Mutations at the interface between a nanobody and the immunity protein 63 domain of Thalassospira

The target was an immunity protein 63 domain-containing protein from Thalassospira, and the binder was a nanobody. The site posed a mixed chemical problem. Its helices present oily side chains (Ile8, Leu10, Leu11, Leu15, Ile66, Leu70, Trp115) interspersed with charged ones (Glu7, Asp17, Lys18, Asp67, Lys114), while a neighboring edge built from Ile42, Gly44, Glu45 and Phe47 offers both backbone and greasy surface. A binder must therefore cover hydrophobic ground without stranding polar groups or placing charge badly. The structures and the verdicts below were all computed; no affinity was measured. Residues are numbered sequentially along each chain.

Target sequence: MGTSIKEIQLLVFQLGDKIDAPHNSTRIFDSSPQNGKPHLEIKGEEFHYICEERGLVICKNKTNNIDELLYWIFQDISFEMALDYEYKNRIKNQDSRIILFSKQLEILQKISEKWKLKRQHEINEILKFNPFK

Starting nanobody, the first current lead: EVQLVESGGGVVQPGGSLRLSCAASGSIDSIQFMAWYRQAPGKQRELVALIVTEDVNASADSVKGRFTISRVNAKDTVYLQMNSLRPEDTALYYCYMYATRRGRLRGYWGQGTLVTVSS

Predicted starting complex, target first:
Amino acid sequence: MGTSIKEIQLLVFQLGDKIDAPHNSTRIFDSSPQNGKPHLEIKGEEFHYICEERGLVICKNKTNNIDELLYWIFQDISFEMALDYEYKNRIKNQDSRIILFSKQLEILQKISEKWKLKRQHEINEILKFNPFK
Amino acid sequence: EVQLVESGGGVVQPGGSLRLSCAASGSIDSIQFMAWYRQAPGKQRELVALIVTEDVNASADSVKGRFTISRVNAKDTVYLQMNSLRPEDTALYYCYMYATRRGRLRGYWGQGTLVTVSS
């Protein structure tokens, strides 16, 4: 049962090393910590990536493609790393998302150009509705 | 029935190179990732390298920069290019595949191919 999640955990540890991710940030939960952090459930051929808090499902994504699951995991990890970077390198009177998004894309590119481009597209959609200030 | 067949192992001198290959056969719905593991005598089996896609792959720290995992085309075949081989790389190398078969995710192991690095 836990063998397949164990293999995914090893995958995420190795990929996290490529981007110098904090070790604790690459831990895969196999049951809900009930604090909004995601956990992984494997059901048949599907990977379910679920966030719960106070007994409520906040988000739920599913896929039968491990590359897509890994993208969600590393989008979360790279975002947290970029948040820390932006905080430590904040420029007065500049939209904090400029450094944040740029750093996240840099981190993702170390693993996959495809993931970087996917995130770039997502960022472009965000900026259509919420342009840089 | 799913089978993984490794080849390319052998005896090589330190500093030499080998290329391992692993072909999957049988009815497989989809491959999620493939990997190489190794087990030296008296040691636990350890992950050497893994590949999900051409872009998404990694090698263990102990072999980083020396071993490269790859897939040629969309076929169910994976390779491990092993350069700058050292005596500590001597081990039985196993192919591993995580794949969907009959609607279920399952892990599959090859029988192993022996790599010996010695003078």

1. The first variant carried Ala58→Pro, in CDR2. Within the binder, this change was predicted to decrease affinity for the target. Ala58 had rested against target Gln14; Pro58 reached both Gln14 and Leu15. Nearby, however, binder Leu50 lost its contact with Gln14, and Asn57 lost a backbone hydrogen bond to Lys18. Proline restricts the backbone, which may have disturbed these neighbors. The starting design remained the current lead.

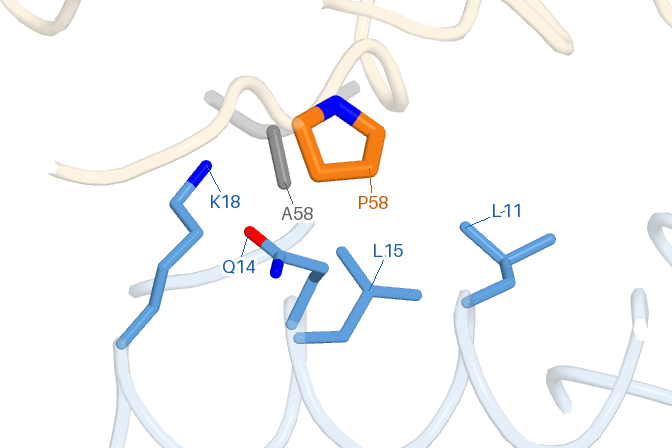
Close-up of Ala58→Pro, with the old side chain in gray, the new one in orange, and target residues Leu11, Gln14, Leu15 and Lys18 in blue. The close-ups each come from a single predicted structure, whose polar contacts are dashed; the text counts only contacts that most of the models share.

2. The next variant combined Asn57→Leu in CDR2 with Arg104→Gly in CDR3. Together they were expected to lower affinity for the target by a large margin. In the current lead, the backbone of Asn57 hydrogen-bonded to target Lys18, and Arg104 made only slight contact with Gly44. The variant could not be placed reliably on the target, so its contacts explain nothing, and the two mutations cannot be separated. Neither was kept.

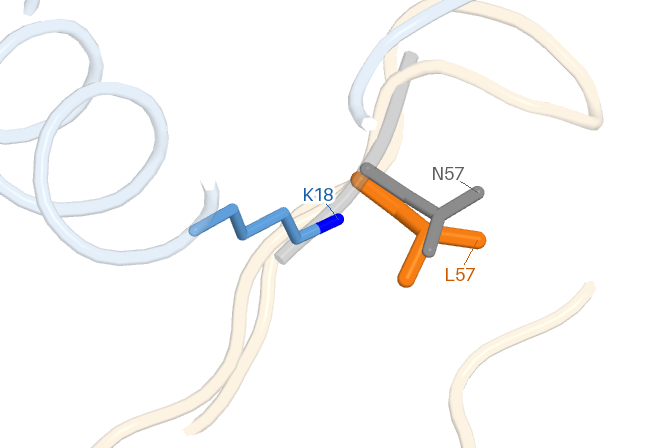
Close-up of Asn57→Leu, with target residue Lys18.

3. Leu50→Lys in CDR2 and Gly103→Thr in CDR3 were then tested together. Predicted binding worsened greatly. Leu50 had lain against target Leu11 and Gln14, while Gly103 paired backbone to backbone with Glu45. No trustworthy placement emerged for the variant. A charged lysine is a poor match for oily Leu11, which may have contributed, but the share owed to Thr103 is unknown. The current lead was unchanged.

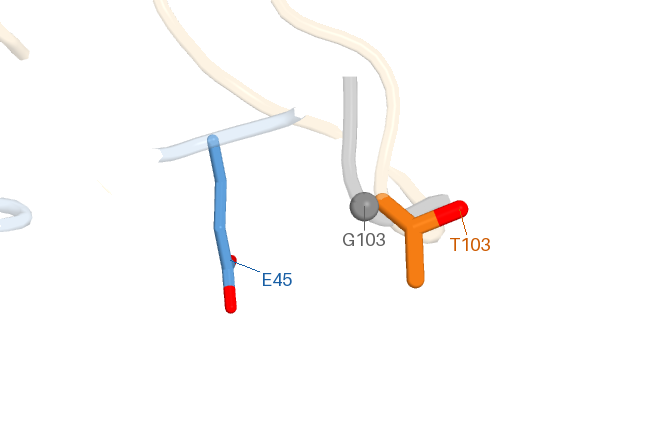
Close-up of Gly103→Thr, with the variant laid onto the earlier design's pose, and target residue Glu45.

4. Two CDR3 mutations followed, Arg104→Gln and Gly107→Ser. When they were modeled, the complex with the target was plainly stabilized. Gln104 touched target Gly44 as lightly as Arg104 had, and Ser107 brushed Glu7 where Gly107 had made no lasting contact. Thr100 gained contact with Glu45, but Thr53 left Asp67, Tyr98 lost a hydrogen bond to Ser4, and Asp29 came near the like-charged Glu45. These contacts do not account for the gain. Both mutations were carried forward in a new current lead.

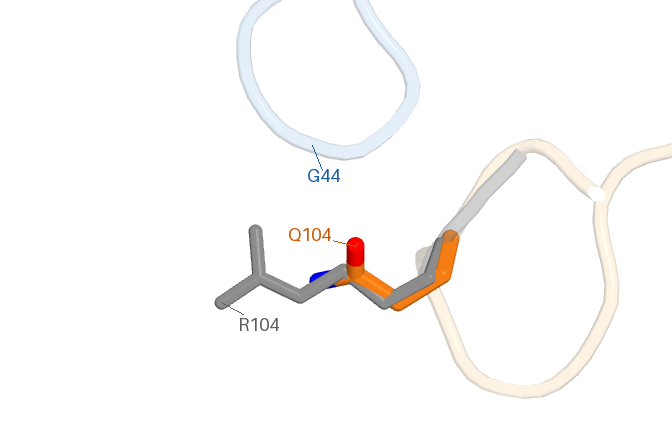
Close-up of Arg104→Gln, with target residue Gly44.

5. Tyr98→Leu, in CDR3, was tested alone. For this variant the predicted change in affinity was a clear gain. Tyr98 had lain against target Ile8, Phe47 and Ile66; Leu98 kept only Ile8. Elsewhere, Tyr37 and Leu47 of the binder reached Leu10, and the backbone of Ala58 hydrogen-bonded to Gln14, while Leu105 lost contact with Glu45. The smaller, wholly aliphatic leucine may have let the surrounding interface settle better. Leu98 joined the current lead.

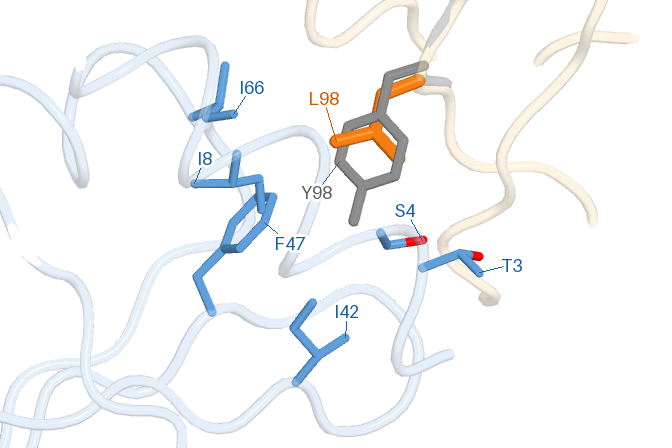
Close-up of Tyr98→Leu, with target residues Thr3, Ser4, Ile8, Ile42, Phe47 and Ile66.

6. Tyr96→Ala and Gln104→Asp, both in CDR3, came next. Predicted affinity following the pair turned out far lower. Tyr96 had covered target Glu7, whereas Ala96 made no lasting contact. Asp104 still grazed Gly44 and Glu45, as Gln104 had. Contacts from Tyr37 to Leu10 and from Leu50 to Leu15 disappeared, as did the Ala58 backbone hydrogen bond to Gln14. Loss of the large aromatic side chain at 96 is a plausible cause, though the added negative charge near Glu45 was not tested separately. The pair was dropped.

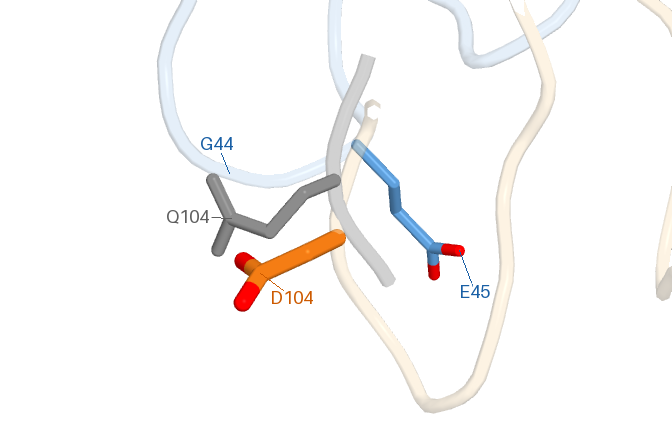
Close-up of Gln104→Asp, with target residues Gly44 and Glu45.

7. This variant joined Val56→Leu in CDR2 to Tyr96→Gly in CDR3. Within the binder, the double change was predicted to decrease affinity for the target. Leu56 kept Val56's contacts with target Leu15 and Trp115, but Gly96 lost the one with Glu7. The binder also moved on the surface: Leu47 and Leu50 now met Glu7 and Val52 met Ile66, while Phe33 left Leu11 and Tyr37 left Leu10. The missing side chain at 96 may have mattered most, but the pairing leaves this unproven. The current lead stood.

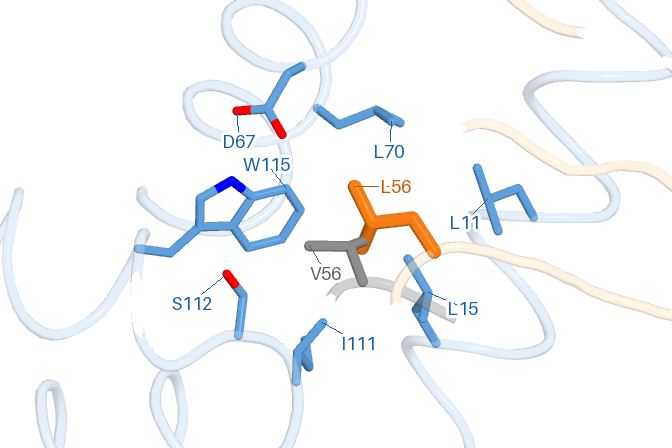
Close-up of Val56→Leu, with target residues Leu11, Leu15, Asp67, Leu70, Ile111, Ser112 and Trp115.

8. Asn57→Ile and Ser59→Arg, both in CDR2, were combined. The pair was expected to leave affinity for the target about the same. Ile57 retained the hydrogen bond to target Lys18, which comes from the binder's backbone and so need not depend on the side chain. Arg59 gained a backbone hydrogen bond to Gln14, where Ser59 had made only light contact, but Ala58 lost its own bond to Gln14 and its contact with Lys18, and Leu50 left Leu15. With no predicted advantage, neither mutation was carried forward.

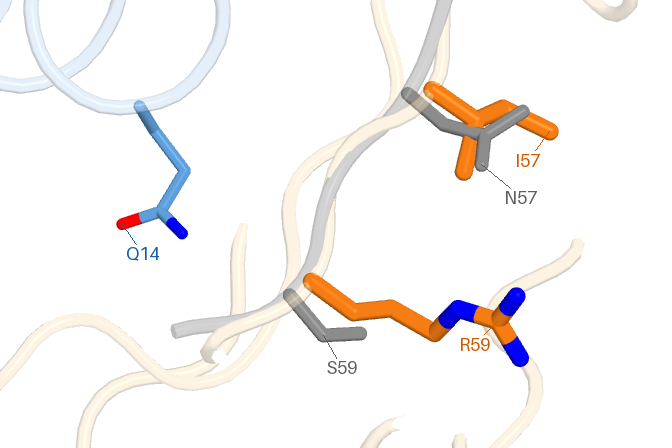
Close-up of Asn57→Ile and Ser59→Arg, with target residue Gln14.

9. Asp55→Gly in CDR2 was paired with Leu98→Thr in CDR3. Predicted binding worsened greatly. Asp55 had hydrogen-bonded to target Ser112 and lain against Ser112 and Lys114; Gly55 instead made a backbone hydrogen bond to Lys18. Thr98 lost Ile8 and only grazed Thr3. The binder shifted, and Gln32 gave up its contacts with Phe47 and Ile66. Glycine has no side chain with which to replace aspartate's contacts, a likely part of the loss, though Thr98 may share it. Asp55 and Leu98 stayed.

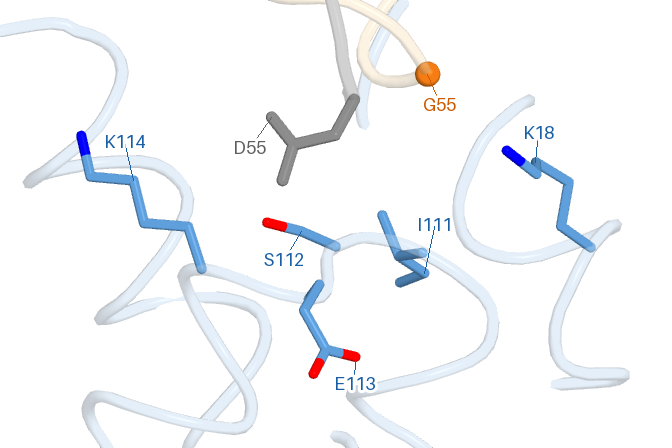
Close-up of Asp55→Gly, with target residues Lys18, Ile111, Ser112, Glu113 and Lys114.

10. Asp55→Tyr was examined alone at the same CDR2 position. When it was modeled, the complex with the target was destabilized. The hydrogen bond to target Ser112 and the contacts with Ser112 and Lys114 all vanished, leaving Tyr55 with a faint touch on Ile111. Tyrosine lacks the negative charge that suits positively charged Lys114, which probably explains some of the predicted loss. Asp55 was retained in the current lead.

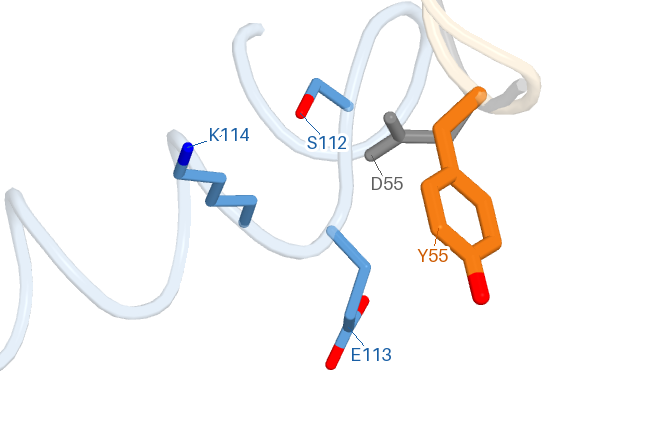
Close-up of Asp55→Tyr, with target residues Ser112, Glu113 and Lys114.

11. Two neighboring CDR1 residues were changed together, Gln32→Leu and Phe33→Leu. For this variant the predicted change in affinity was a loss. Leu32 still lay against target Phe47 and Ile66 but gave up the side-chain hydrogen bonds to the backbone of Asn64 and Ile66. Leu33 met Glu7, Leu11 and Ile66 more weakly than Phe33 had. A new hydrogen bond from Tyr96 to Glu7 did not compensate. Leucine's side chain cannot hydrogen-bond, which may explain part of the result. Both original residues remained.

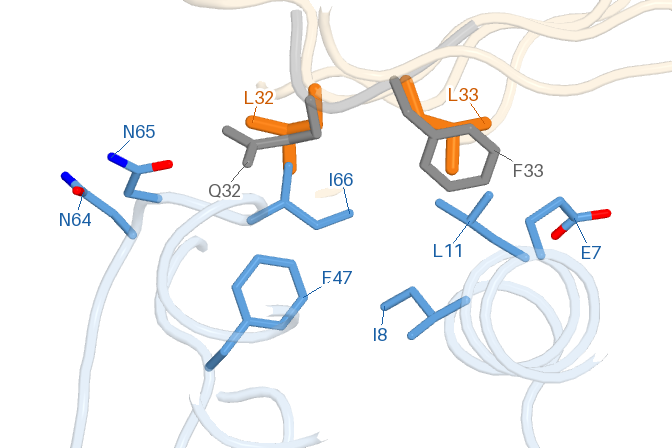
Close-up of Gln32→Leu and Phe33→Leu, with target residues Glu7, Ile8, Leu11, Phe47, Asn64, Asn65 and Ile66.

12. Leu105→His, in CDR3, was a single mutation. Predicted affinity following it turned out far lower. Leu105 had covered target Ile42 and Phe47 while pairing backbone to backbone with Gly44. His105 turned to Glu45 and Asn64, hydrogen-bonding to the backbone of Asn64 and, through its own backbone, to Glu45. The binder shifted, and Gln32 lost Phe47 and its bond to Asn64. Polar histidine probably suits the greasy Ile42 and Phe47 less well than leucine. Leu105 was kept.

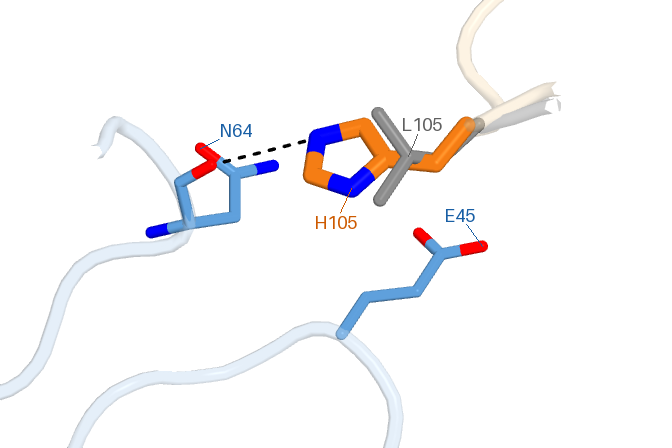
Close-up of Leu105→His, with the old binder laid onto the new pose, and target residues Glu45 and Asn64.

13. Leu98→Tyr and Gln104→Glu were combined in CDR3. Within the binder, this double change was predicted to decrease affinity for the target. Tyr98 lay against target Gly2 rather than Ile8, and Glu104 lost Gln104's light contacts with Gly44 and Glu45. Leu105 regained Glu45, but Leu50 left Leu15 and Val52 left Leu70. Repulsion between Glu104 and the like-charged Glu45 may have contributed; the return of tyrosine at 98 could equally be responsible. The current lead did not change.

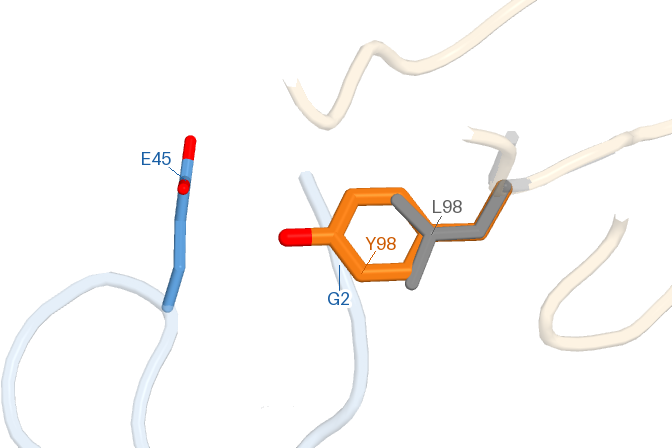
Close-up of Leu98→Tyr, with the old binder laid onto the new pose, and target residues Gly2 and Glu45.

14. Gln32→Tyr in CDR1 accompanied Gly103→Arg in CDR3. The pair was expected to lower affinity for the target greatly. Gln32 had contacted target Phe47 and Ile66 and hydrogen-bonded to the backbone of Asn64 and Ile66; Gly103 had paired with the backbone of Glu45. The variant's position on the target was too uncertain to interpret. A bulky arginine in place of glycine may have been hard to accommodate, but the effects were not separated. Both mutations were discarded.

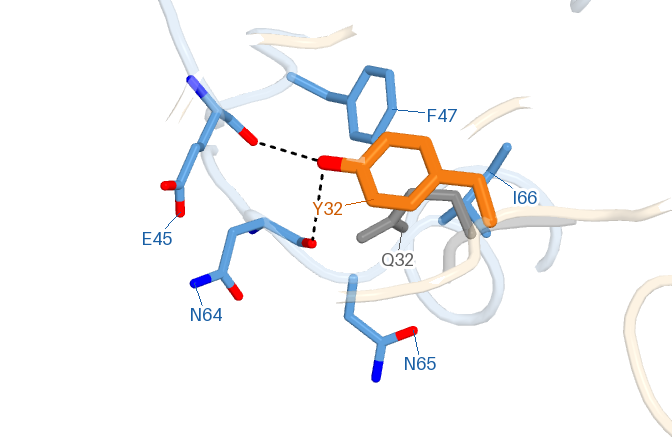
Close-up of Gln32→Tyr, with target residues Glu45, Phe47, Asn64, Asn65 and Ile66.

15. Leu98→Phe and Gly103→Pro, again in CDR3, formed the next variant. Predicted binding worsened. Phe98 moved from target Ile8 to Ser4 and Phe47, while Pro103 preserved the backbone pairing with Glu45. Leu105 gained contact with Glu45, but Leu47 left Leu10 and Leu50 left Leu15. The larger aromatic ring may have fitted less well than leucine, although proline's influence cannot be excluded. Leu98 and Gly103 stayed in the current lead.

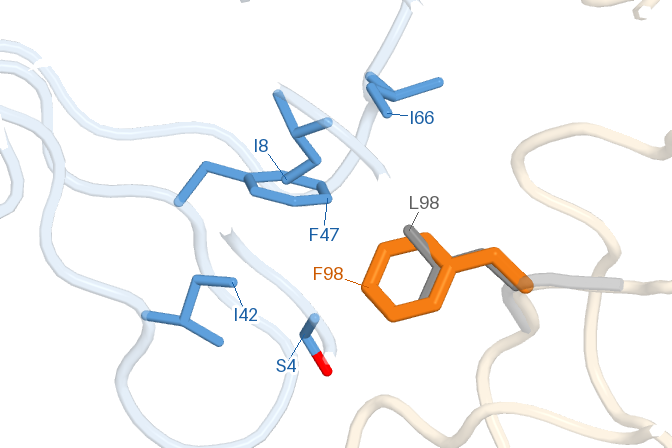
Close-up of Leu98→Phe, with target residues Ser4, Ile8, Ile42, Phe47 and Ile66.

16. Val56→Lys in CDR2 was combined with Gly103→Gln in CDR3. When both were modeled, the complex with the target was severely destabilized. Lys56 kept Val56's contacts with target Leu15 and Trp115 and even added a salt bridge to Asp67. Gln103, however, exchanged the backbone pairing with Glu45 for a backbone hydrogen bond to Asn64. The binder shifted, and Gln32 lost Phe47 and its bond to Asn64. The disturbed pairing at 103 may outweigh the new salt bridge, but this remains an inference from a double change. Neither mutation was kept.

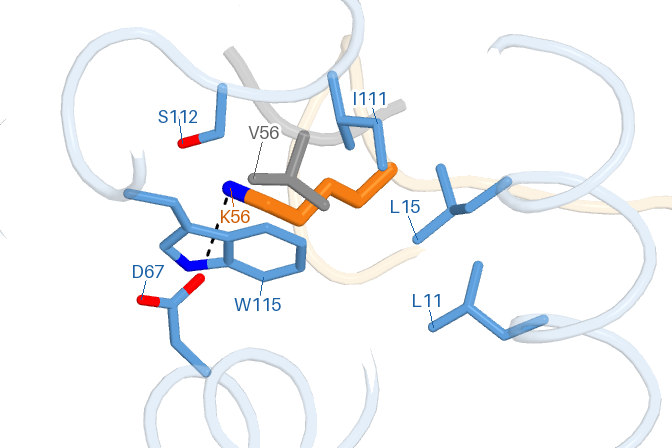
Close-up of Val56→Lys, with target residues Leu11, Leu15, Asp67, Ile111, Ser112 and Trp115.

17. Ala58→Ser in CDR2 was joined to Thr100→Ile in CDR3. For this variant the predicted change in affinity was a clear gain. Ser58 preserved the backbone hydrogen bond to target Gln14 and the contacts with Gln14 and Lys18, and Ile100 stayed against Glu45 as Thr100 had. Leu98 added Phe47, Leu105 added Glu45, and Asp29 no longer sat near like-charged Glu45. Relief of that repulsion may have helped, but the credit cannot be divided. Both mutations entered the current lead.

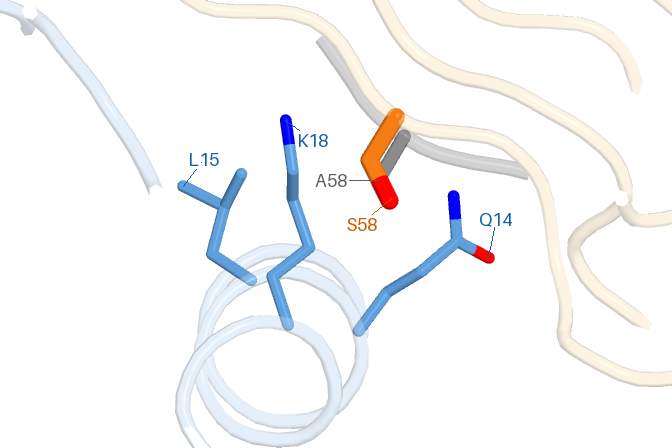
Close-up of Ala58→Ser, with target residues Gln14, Leu15 and Lys18.

This last variant was the overall best, predicted to bind far better than the starting design. It carried Ala58→Ser, Tyr98→Leu, Thr100→Ile, Arg104→Gln and Gly107→Ser.

Final nanobody: EVQLVESGGGVVQPGGSLRLSCAASGSIDSIQFMAWYRQAPGKQRELVALIVTEDVNSSADSVKGRFTISRVNAKDTVYLQMNSLRPEDTALYYCYMLAIRRGQLRSYWGQGTLVTVSS

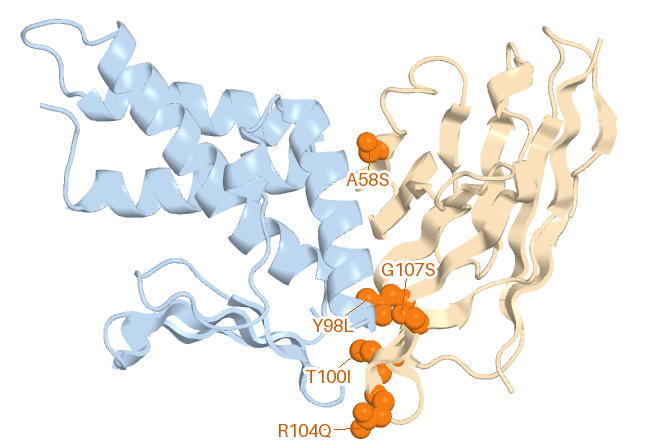
The whole final complex, with the target in pale blue, the binder in pale orange, and the side chains that differ from the start shown as orange spheres.

Taken together, the predictions favor a binder that matches oily residues with oily ones and reserves polar groups for definite partners. The firmest lessons come from single mutations. Position 98 favored leucine over tyrosine beside Ile8; phenylalanine and threonine also fared worse, though only in combinations. Position 105 favored leucine against Ile42 and Phe47, not histidine. Position 55 favored aspartate, facing Ser112 and Lys114. Position 58 favored a small residue, alanine or serine, over proline.

Other lessons are less certain because mutations came together. Every replacement of Gly103 accompanied a predicted loss, so glycine appears safest beside Glu45. Leu50 suits Leu11 and Leu15, and lysine there is best avoided. Tyr96 appears useful over Glu7, as do Gln32, with its hydrogen bonds to the backbone of Asn64 and Ile66, and the aromatic Phe33. Val56 was never improved upon. Position 104 accepted glutamine, whereas aspartate and glutamate, both acidic and close to Glu45, appeared only in losing pairs. Position 57 tolerated isoleucine alongside Arg59, consistent with a contact made through the backbone, although leucine failed in another pair. Overall, the predictions favor keeping the backbone pairing along Gly44 and Glu45, filling the greasy helical surface with modest aliphatic side chains, and avoiding extra negative charge near Glu45.